The binder, a nanobody, covers a surface of strands, loops and one helix toward the C-terminal end of a Pneumocystis ribosomal protein/NADH dehydrogenase domain-containing protein. Every structure and binding outcome here is a computational prediction, not an assay result.

Target: MGRYVLPKHIKELRFHLCQISEESKNTRLFIRKAYPILKKNNPYIPVLIREALGVSPMLWVRYEYGKEENLSLEGLSVKECKERVNSLLFGT

Starting nanobody: QVQLVESGGGLVQPRGSLRLSCAASGFTLSDYFMSWYRQAPGKEREMVSTITKVLGITNYSDSVKGRFTISRDNAKNTVYLHMNSLKPEDTAVYYCNAPGLRSDPWGQGTQVTVSS

The two are predicted to dock like this:
């Protein structure tokens, strides 16, 4: 039940994707399910959804001291998105 | 042409160690999130370990946590999986993967067999 309770060192999430492409379809489906949970469990962490035509789907994570990580979500199933996002958010 | 080549598998006794290598060509490995997966006969392919591209954040499945270590050598364009305390349950073909590339390349895999 701590699903998507983010570690304290995570300061911001940014999703970049195309709002209409088939390439981002599974990313859009993943975000549709994950976003309410992320916001409910982490109300003080910004979760930004940045849509633009032709943009490959990506997740960016900002940490303490300005450090950032990113993960491509291109070509992933919804299950694979969940696995990779979880690995990024909860890895060490 | 994008290619991933796994190596370093073999037959090993229980509690033994192996280091698997995944050499990338046709792309810069450090630009990608990298994964190790494994597949035992009759089972689905399962995630073993991952490493992120910028900060090197690692993750492991519960079944290998504490025994396996993923690392990356950017100069050699290679990802490694150091496996310690091997068990018969670790017997599988091990694959590396670079999700986010257009074709999502999978290597041919390397067989690890832990004698029972």
């Amino acid at each position: 039940m701590g699903r998507y309770v983010l570690p304290k060192h995570i300061k911001e999430l940014r999703f970049h994707l195309c709002q209409i492409s088939e390439e981002s379809k599974n990313t859009r489906l993943f975000i549709r399910k994950a976003y309410p949970i992320l916001k409910k469990n982490n109300p003080y962490i910004p979760v930004l959804i940045r849509e633009a035509l032709g943009v490959s789907p990506m997740l960016w994570v900002r940490y303490e001291y300005g450090k950032e990580e990113n993960l491509s979500l291109e070509g992933l199933s919804v299950k694979e998105c969940k696995e990779r996002v979880n690995s990024l958010l909860f890895g060490t | 042409q994008v290619q991933l080549v796994e190596s370093g598998g073999g037959l090993v006794q229980p509690r033994g160690s192996l280091r698997l290598s995944c050499a990338a060509s046709g792309f810069t490995l450090s630009d990608y999130f990298m994964s190790w997966y494994r597949q035992a006969p009759g089972k689905e392919r399962e995630m073993v370990s991952t490493i992120t591209k910028v900060l090197g954040i690692t993750n492991y499945s519960d079944s290998v946590k504490g025994r396996f270590t993923i690392s990356r050598d950017n100069a050699k364009n290679t990802v490694y999986l150091h496996m310690n305390s091997l068990k018969p349950e670790d017997t599988a073909v091990y694959y590396c993967n670079a999700p986010g590339l257009r074709s999502d390349p999978w290597g041919q895999g390397t067989q690890v067999t832990v004698s029972s």

Numbering runs sequentially along each chain, not by an antibody scheme. Each variant is built on, and compared with, the reference: the best design so far.

The nanobody's CDR2 residue Asn59 hydrogen-bonds to target Ser87 and lies against Gly91. With histidine in place of Asn59, where does the variant stand?

Result: Far behind the starting design in predicted binding. No reliable complex emerges; perhaps the ring fits poorly in this version of the loop.

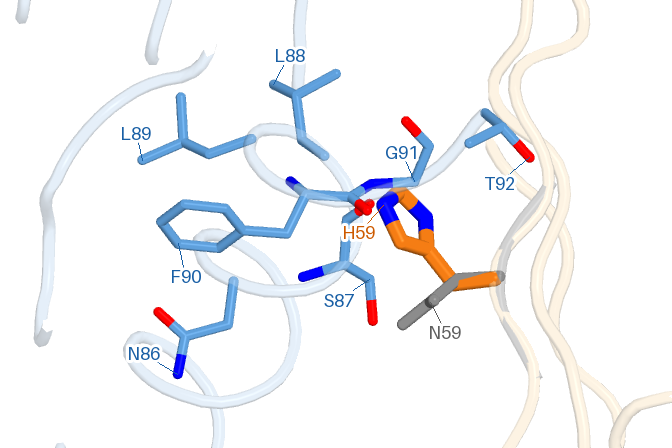
Histidine in place of Asn59, overlaid on the earlier pose near target Ser87 and Gly91, with the old side chain gray, the new orange and target residues blue. Throughout, dashed lines are the polar contacts of just the one model drawn; some don't hold up in repeat predictions, and the text doesn't count them.

Also in CDR2, Val54 touches target Glu69, while Ile57 rests on target Tyr63, Gly91 and Thr92. Do isoleucine in place of Val54 and arginine in place of Ile57 impair binding?

Result: No, predicted binding improves, and this becomes the reference. Ile54 keeps valine's contacts, while Arg57 hydrogen-bonds to target His9 and the Gly91 backbone. Arginine's reach and polar tip may help, though the mutations arrive together.

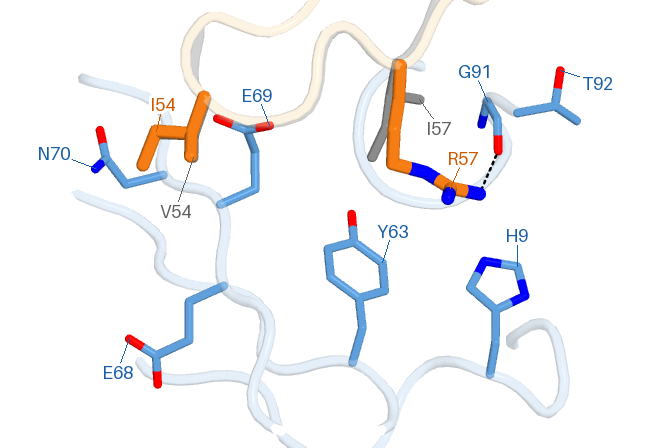
Isoleucine in place of Val54 and arginine in place of Ile57, with target His9, Glu69 and Gly91.

CDR1's Phe33 lies against target Leu71, Arg84 and Leu88; CDR3's Asn97 hydrogen-bonds to that arginine. What happens with tryptophan in place of Phe33 and isoleucine in place of Asn97?

Result: Predicted binding deteriorates sharply, with no dependable pose. Tryptophan may crowd the site, and isoleucine's side chain cannot hydrogen-bond.

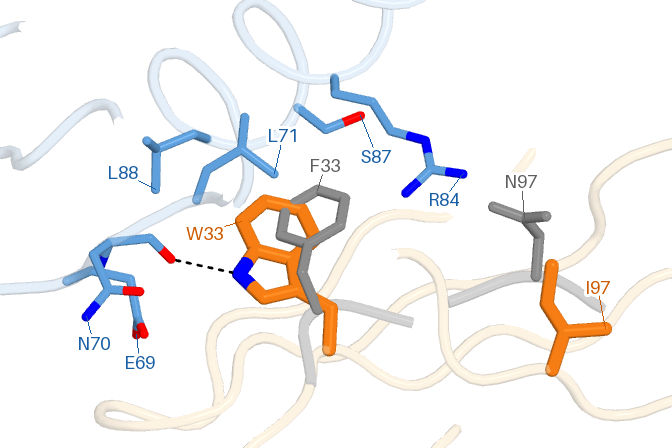
Tryptophan in place of Phe33 and isoleucine in place of Asn97, near target Leu71 and Arg84.

Binder Asn59 bonds to target Ser87, and CDR3's Pro99 touches target Arg84. Would aspartate in place of Asn59 and leucine in place of Pro99 be a step backward?

Result: Yes, predicted binding worsens greatly. Asp59 keeps asparagine's contacts and Leu99 adds target Leu76, but binder Glu44 loses its salt bridge to target Lys79, and binder Thr50 leaves Ser87. The interface may have shifted.

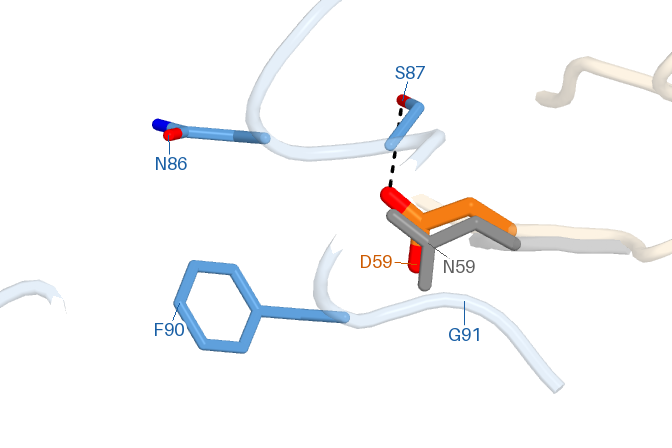
Aspartate in place of Asn59, with target Ser87 and Gly91.

Binder Phe33 covers target Leu71, Arg84 and Leu88; CDR2's Leu55 touches target Tyr63 and Lys67 and makes a backbone hydrogen bond with Glu69. Where do lysine in place of Phe33 and proline in place of Leu55 leave the design?

Result: Far behind the reference in predicted binding, without a credible complex. Lysine may be repelled by target Arg84, and proline cannot donate a backbone hydrogen bond.

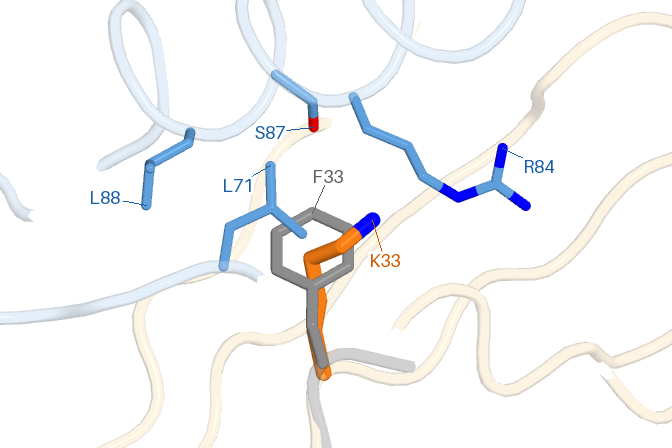
Lysine in place of Phe33, overlaid on the earlier pose near target Leu71 and Arg84.

CDR2's Thr52 and Ile54 both hydrogen-bond to target Glu69, the latter through backbone. Do tyrosine in place of Thr52 and tyrosine in place of Ile54 impair binding?

Result: Yes, predicted binding is severely impaired, and the pose is uncertain. Two large rings may overcrowd this turn.

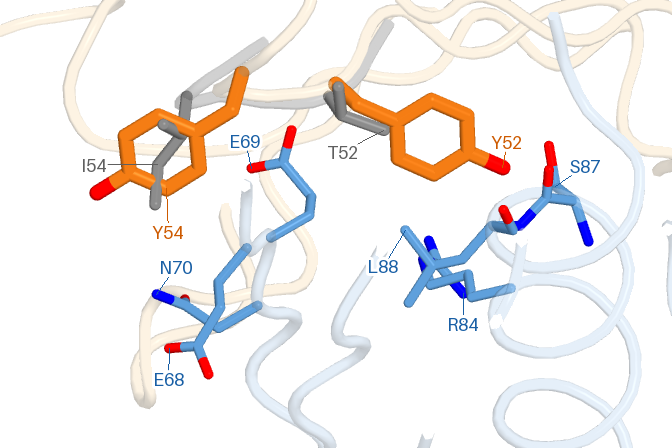
Tyrosines in place of Thr52 and Ile54, overlaid on the earlier pose near target Glu69.

Binder Asn59 still contacts target Ser87 and Gly91. What happens with histidine in place of Asn59, now alongside Ile54 and Arg57?

Result: Predicted binding improves, giving a new reference. His59 keeps the Ser87 hydrogen bond and adds packing against target Phe90. The same mutation failed earlier, so its value apparently depends on the neighbouring loop residues.

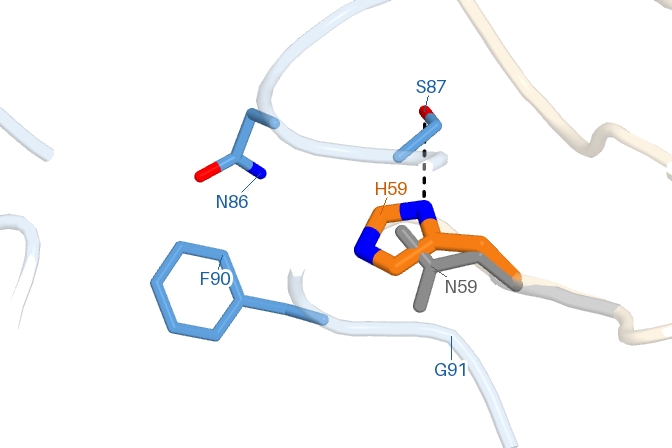
Histidine in place of Asn59, with target Ser87, Phe90 and Gly91.

CDR3's Asp104 has no lasting target contact. Would histidine in place of Asp104 be a step backward?

Result: No, more like standing still in predicted binding, so the reference stays. His104 hydrogen-bonds to the target's Glu74 backbone and touches Gly75 and Leu76, but new contacts need not bring a net gain.

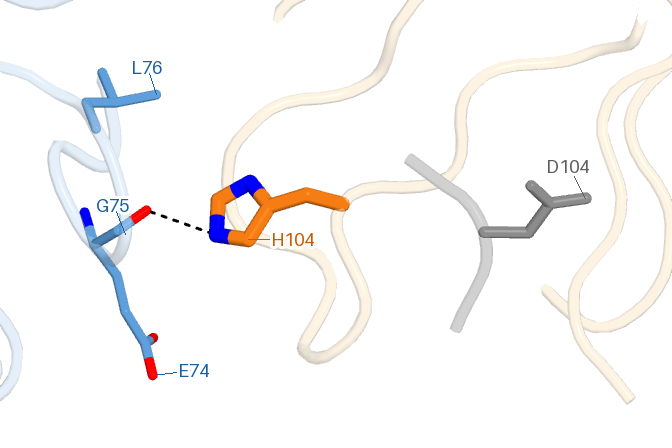
Histidine in place of Asp104, with the old binder overlaid on the new pose near target Glu74, Gly75 and Leu76.

CDR3's Arg102 forms a salt bridge with target Glu74. Where does the variant with glutamine in place of Arg102 stand?

Result: Level with the reference in predicted binding, and not kept. Gln102 makes no lasting contact, suggesting the bridge contributes little, as is common for solvent-exposed charge pairs.

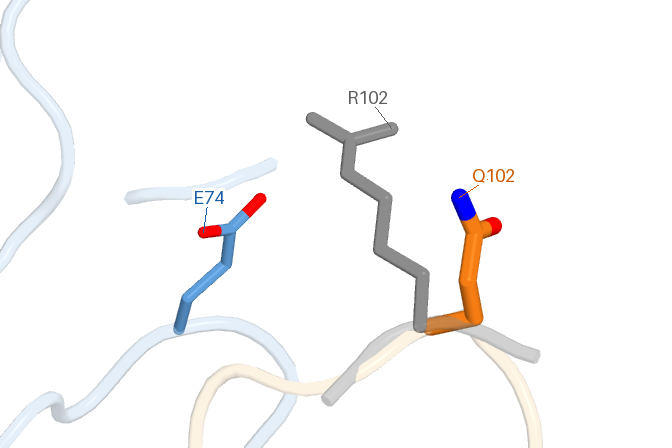
Glutamine in place of Arg102, with target Glu74.

Binder His59 contacts target Ser87, Phe90 and Gly91, while binder Pro99 touches target Arg84. Do asparagine in place of His59 and aspartate in place of Pro99 impair binding?

Result: Yes, predicted binding is impaired. Asp99 touches Arg84 without forming a salt bridge. The Phe90 contact disappears, as does framework Tyr37's hydrogen bond to target Glu83; either loss could matter.

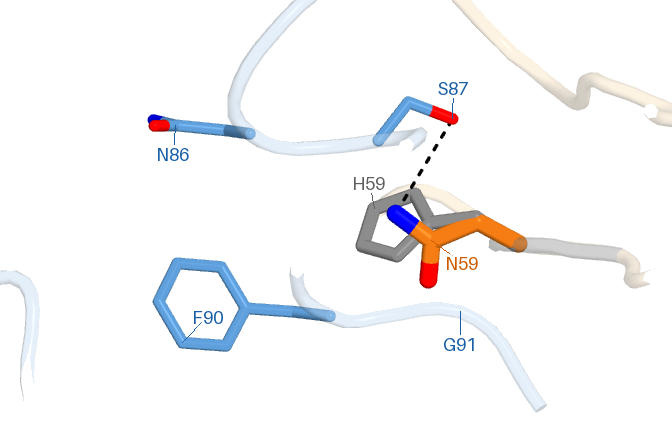
Asparagine in place of His59, with target Ser87 and Phe90.

Binder Pro99 rests on target Arg84, and binder Asp104 remains unengaged. What happens with threonine in place of Pro99 and histidine in place of Asp104?

Result: Predicted binding improves greatly, and both mutations enter the reference. Thr99 hydrogen-bonds to Arg84 and packs against target Leu76, a dual role suited to its hydroxyl and methyl groups. His104 bonds to the target's Glu74 backbone. Since His104 alone was neutral, threonine probably drives the gain, alone or in cooperation with it.

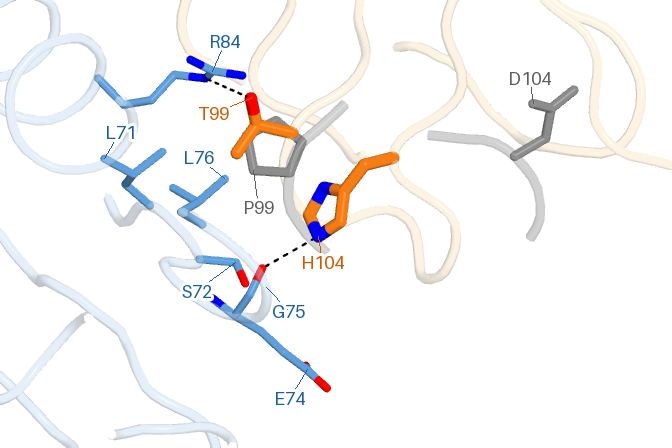
Threonine in place of Pro99 and histidine in place of Asp104, with target Glu74, Leu76 and Arg84.

The binder's Ser35 only grazes target Arg84. Would threonine in place of Ser35 be a step backward?

Result: Yes, predicted binding worsens. Thr35 is equally marginal, but binder Tyr37 and Asn97 lose hydrogen bonds to target Glu83 and Arg84, respectively. The extra methyl may disturb its neighbours.

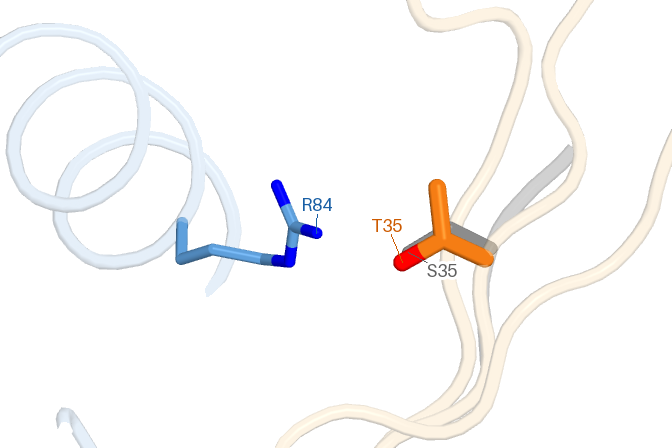
Threonine in place of Ser35, with target Arg84.

CDR2's Thr50 touches target Ser87, and binder Asn97 bonds to target Arg84. Where do proline in place of Thr50 and serine in place of Asn97 leave the design?

Result: Behind the reference in predicted binding. Pro50 still touches Ser87, but binder His59 loses its bond to that serine, and Ser97 disengages. Proline may distort the strand, or serine may be too short.

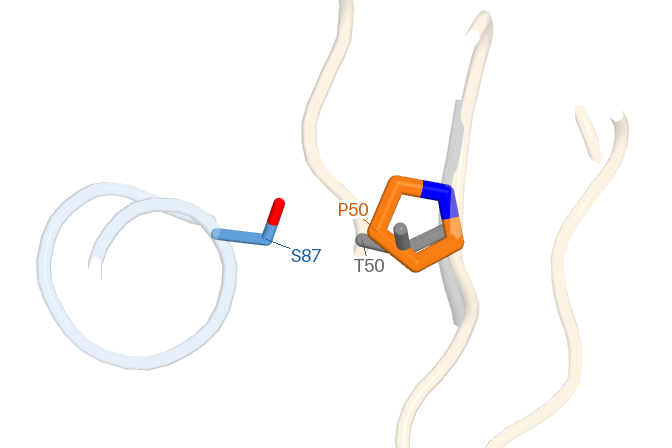
Proline in place of Thr50, with target Ser87.

Binder Ile54 meets target Glu69, while binder Thr99 engages target Leu76 and Arg84. Do tryptophan in place of Ile54 and leucine in place of Thr99 impair binding?

Result: Yes, predicted binding falls steeply. Trp54 reaches target Trp60 and Leu99 reaches target Leu71, but position 99 loses its Arg84 hydrogen bond, and binder Phe33 leaves that arginine. Added bulk seemingly cannot compensate.

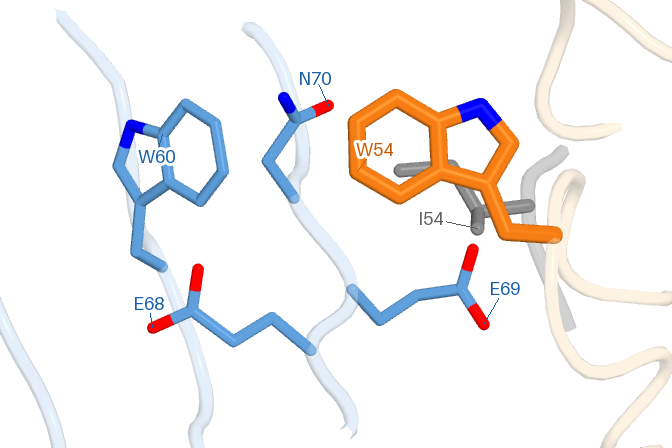
Tryptophan in place of Ile54, with target Trp60 and Glu69.

Binder Phe33 covers target Leu71 and Arg84, and binder Thr52 bonds to target Glu69. What happens with isoleucine in place of Phe33 and serine in place of Thr52?

Result: Predicted binding deteriorates sharply, leaving no trustworthy pose. Both side chains shrink, so lost packing is a plausible cause.

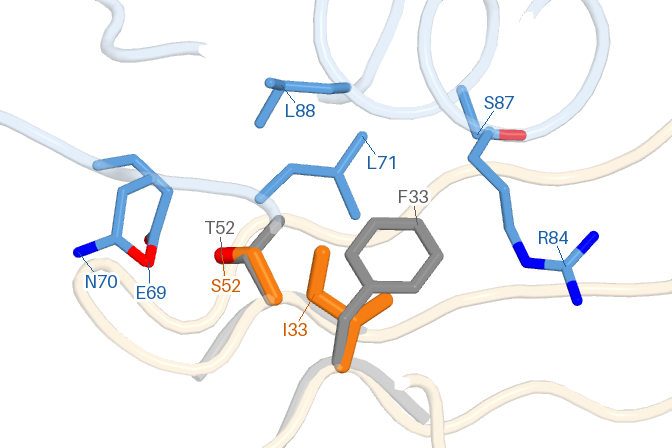
Isoleucine in place of Phe33 and serine in place of Thr52, overlaid on the earlier pose near target Glu69, Leu71 and Arg84.

Binder Ile54 touches target Glu69, and binder His59 contacts target Ser87, Phe90 and Gly91. Would restoring valine in place of Ile54 and asparagine in place of His59 be a step backward?

Result: Yes, predicted binding worsens. Val54 keeps its contacts, whereas Asn59 misses Phe90, which may explain the decline.

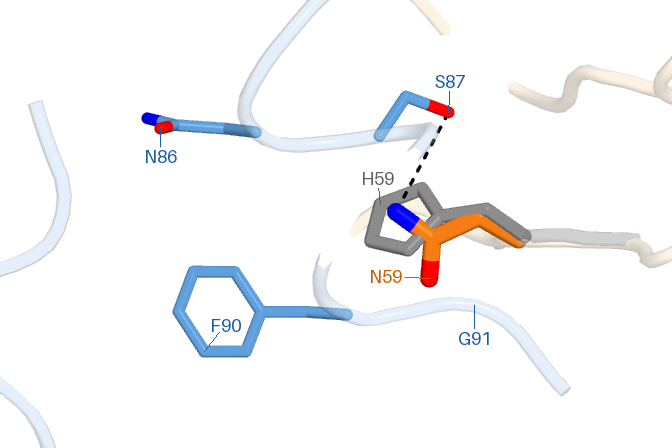
Asparagine in place of His59, with target Ser87, Phe90 and Gly91.

Binder Ile54 packs against target Glu69 and bonds to it through backbone. Where does the variant with only valine in place of Ile54 stand?

Result: Level in predicted binding, so the reference stays. Valine preserves both interactions, and lost hydrogen bonds at binder Asn97 and His104 carry no evident cost. This points to His59's removal as the previous variant's problem.

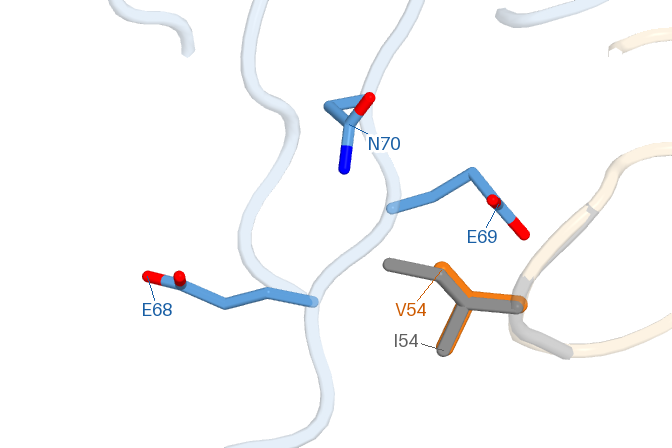
Valine in place of Ile54, with target Glu69.

Binder Phe33 lies against target Leu71 and Arg84, and binder His104 bonds to the target's Glu74 backbone. Do isoleucine in place of Phe33 and lysine in place of His104 impair binding?

Result: Yes, predicted binding is greatly impaired. Ile33 keeps Leu71 but loses Arg84, while Lys104 only brushes target Glu74 and Gly75. A flat ring may suit the arginine better, though neither mutation is isolated.

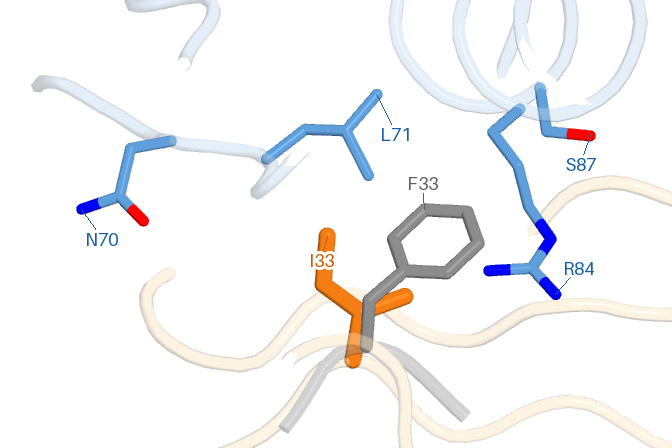
Isoleucine in place of Phe33, with target Leu71 and Arg84.

The best design carries Ile54, Arg57, His59, Thr99 and His104. It has a confidently modelled interface and is predicted to bind far better than the start.

Final nanobody: QVQLVESGGGLVQPRGSLRLSCAASGFTLSDYFMSWYRQAPGKEREMVSTITKILGRTHYSDSVKGRFTISRDNAKNTVYLHMNSLKPEDTAVYYCNATGLRSHPWGQGTQVTVSS

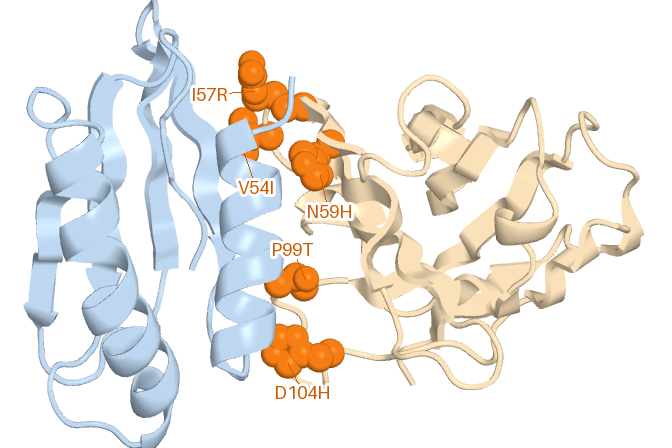
The final complex, target pale blue and binder pale orange, with side chains that differ from the start as orange spheres.

So what does this target want? Around its Arg84, the predictions favor phenylalanine at binder position 33, a small hydrogen-bonding threonine at 99, and retaining Ser35, Tyr37 and Asn97. Along the strand bearing target Glu69, they favor Thr52, isoleucine or valine at 54, and Leu55. At the target's C-terminal end, they favor a long, polar arginine at binder position 57 and, in that setting, histidine at 59 against target Ser87 and Phe90. Binder positions 102 and 104 seem less decisive.

The predictions discourage replacing binder Phe33, putting large rings at 52 or 54, prolines at 50 or 55, or leucine at 99, although all of these were tried only in pairs. Even an extra methyl at position 35 is disfavored.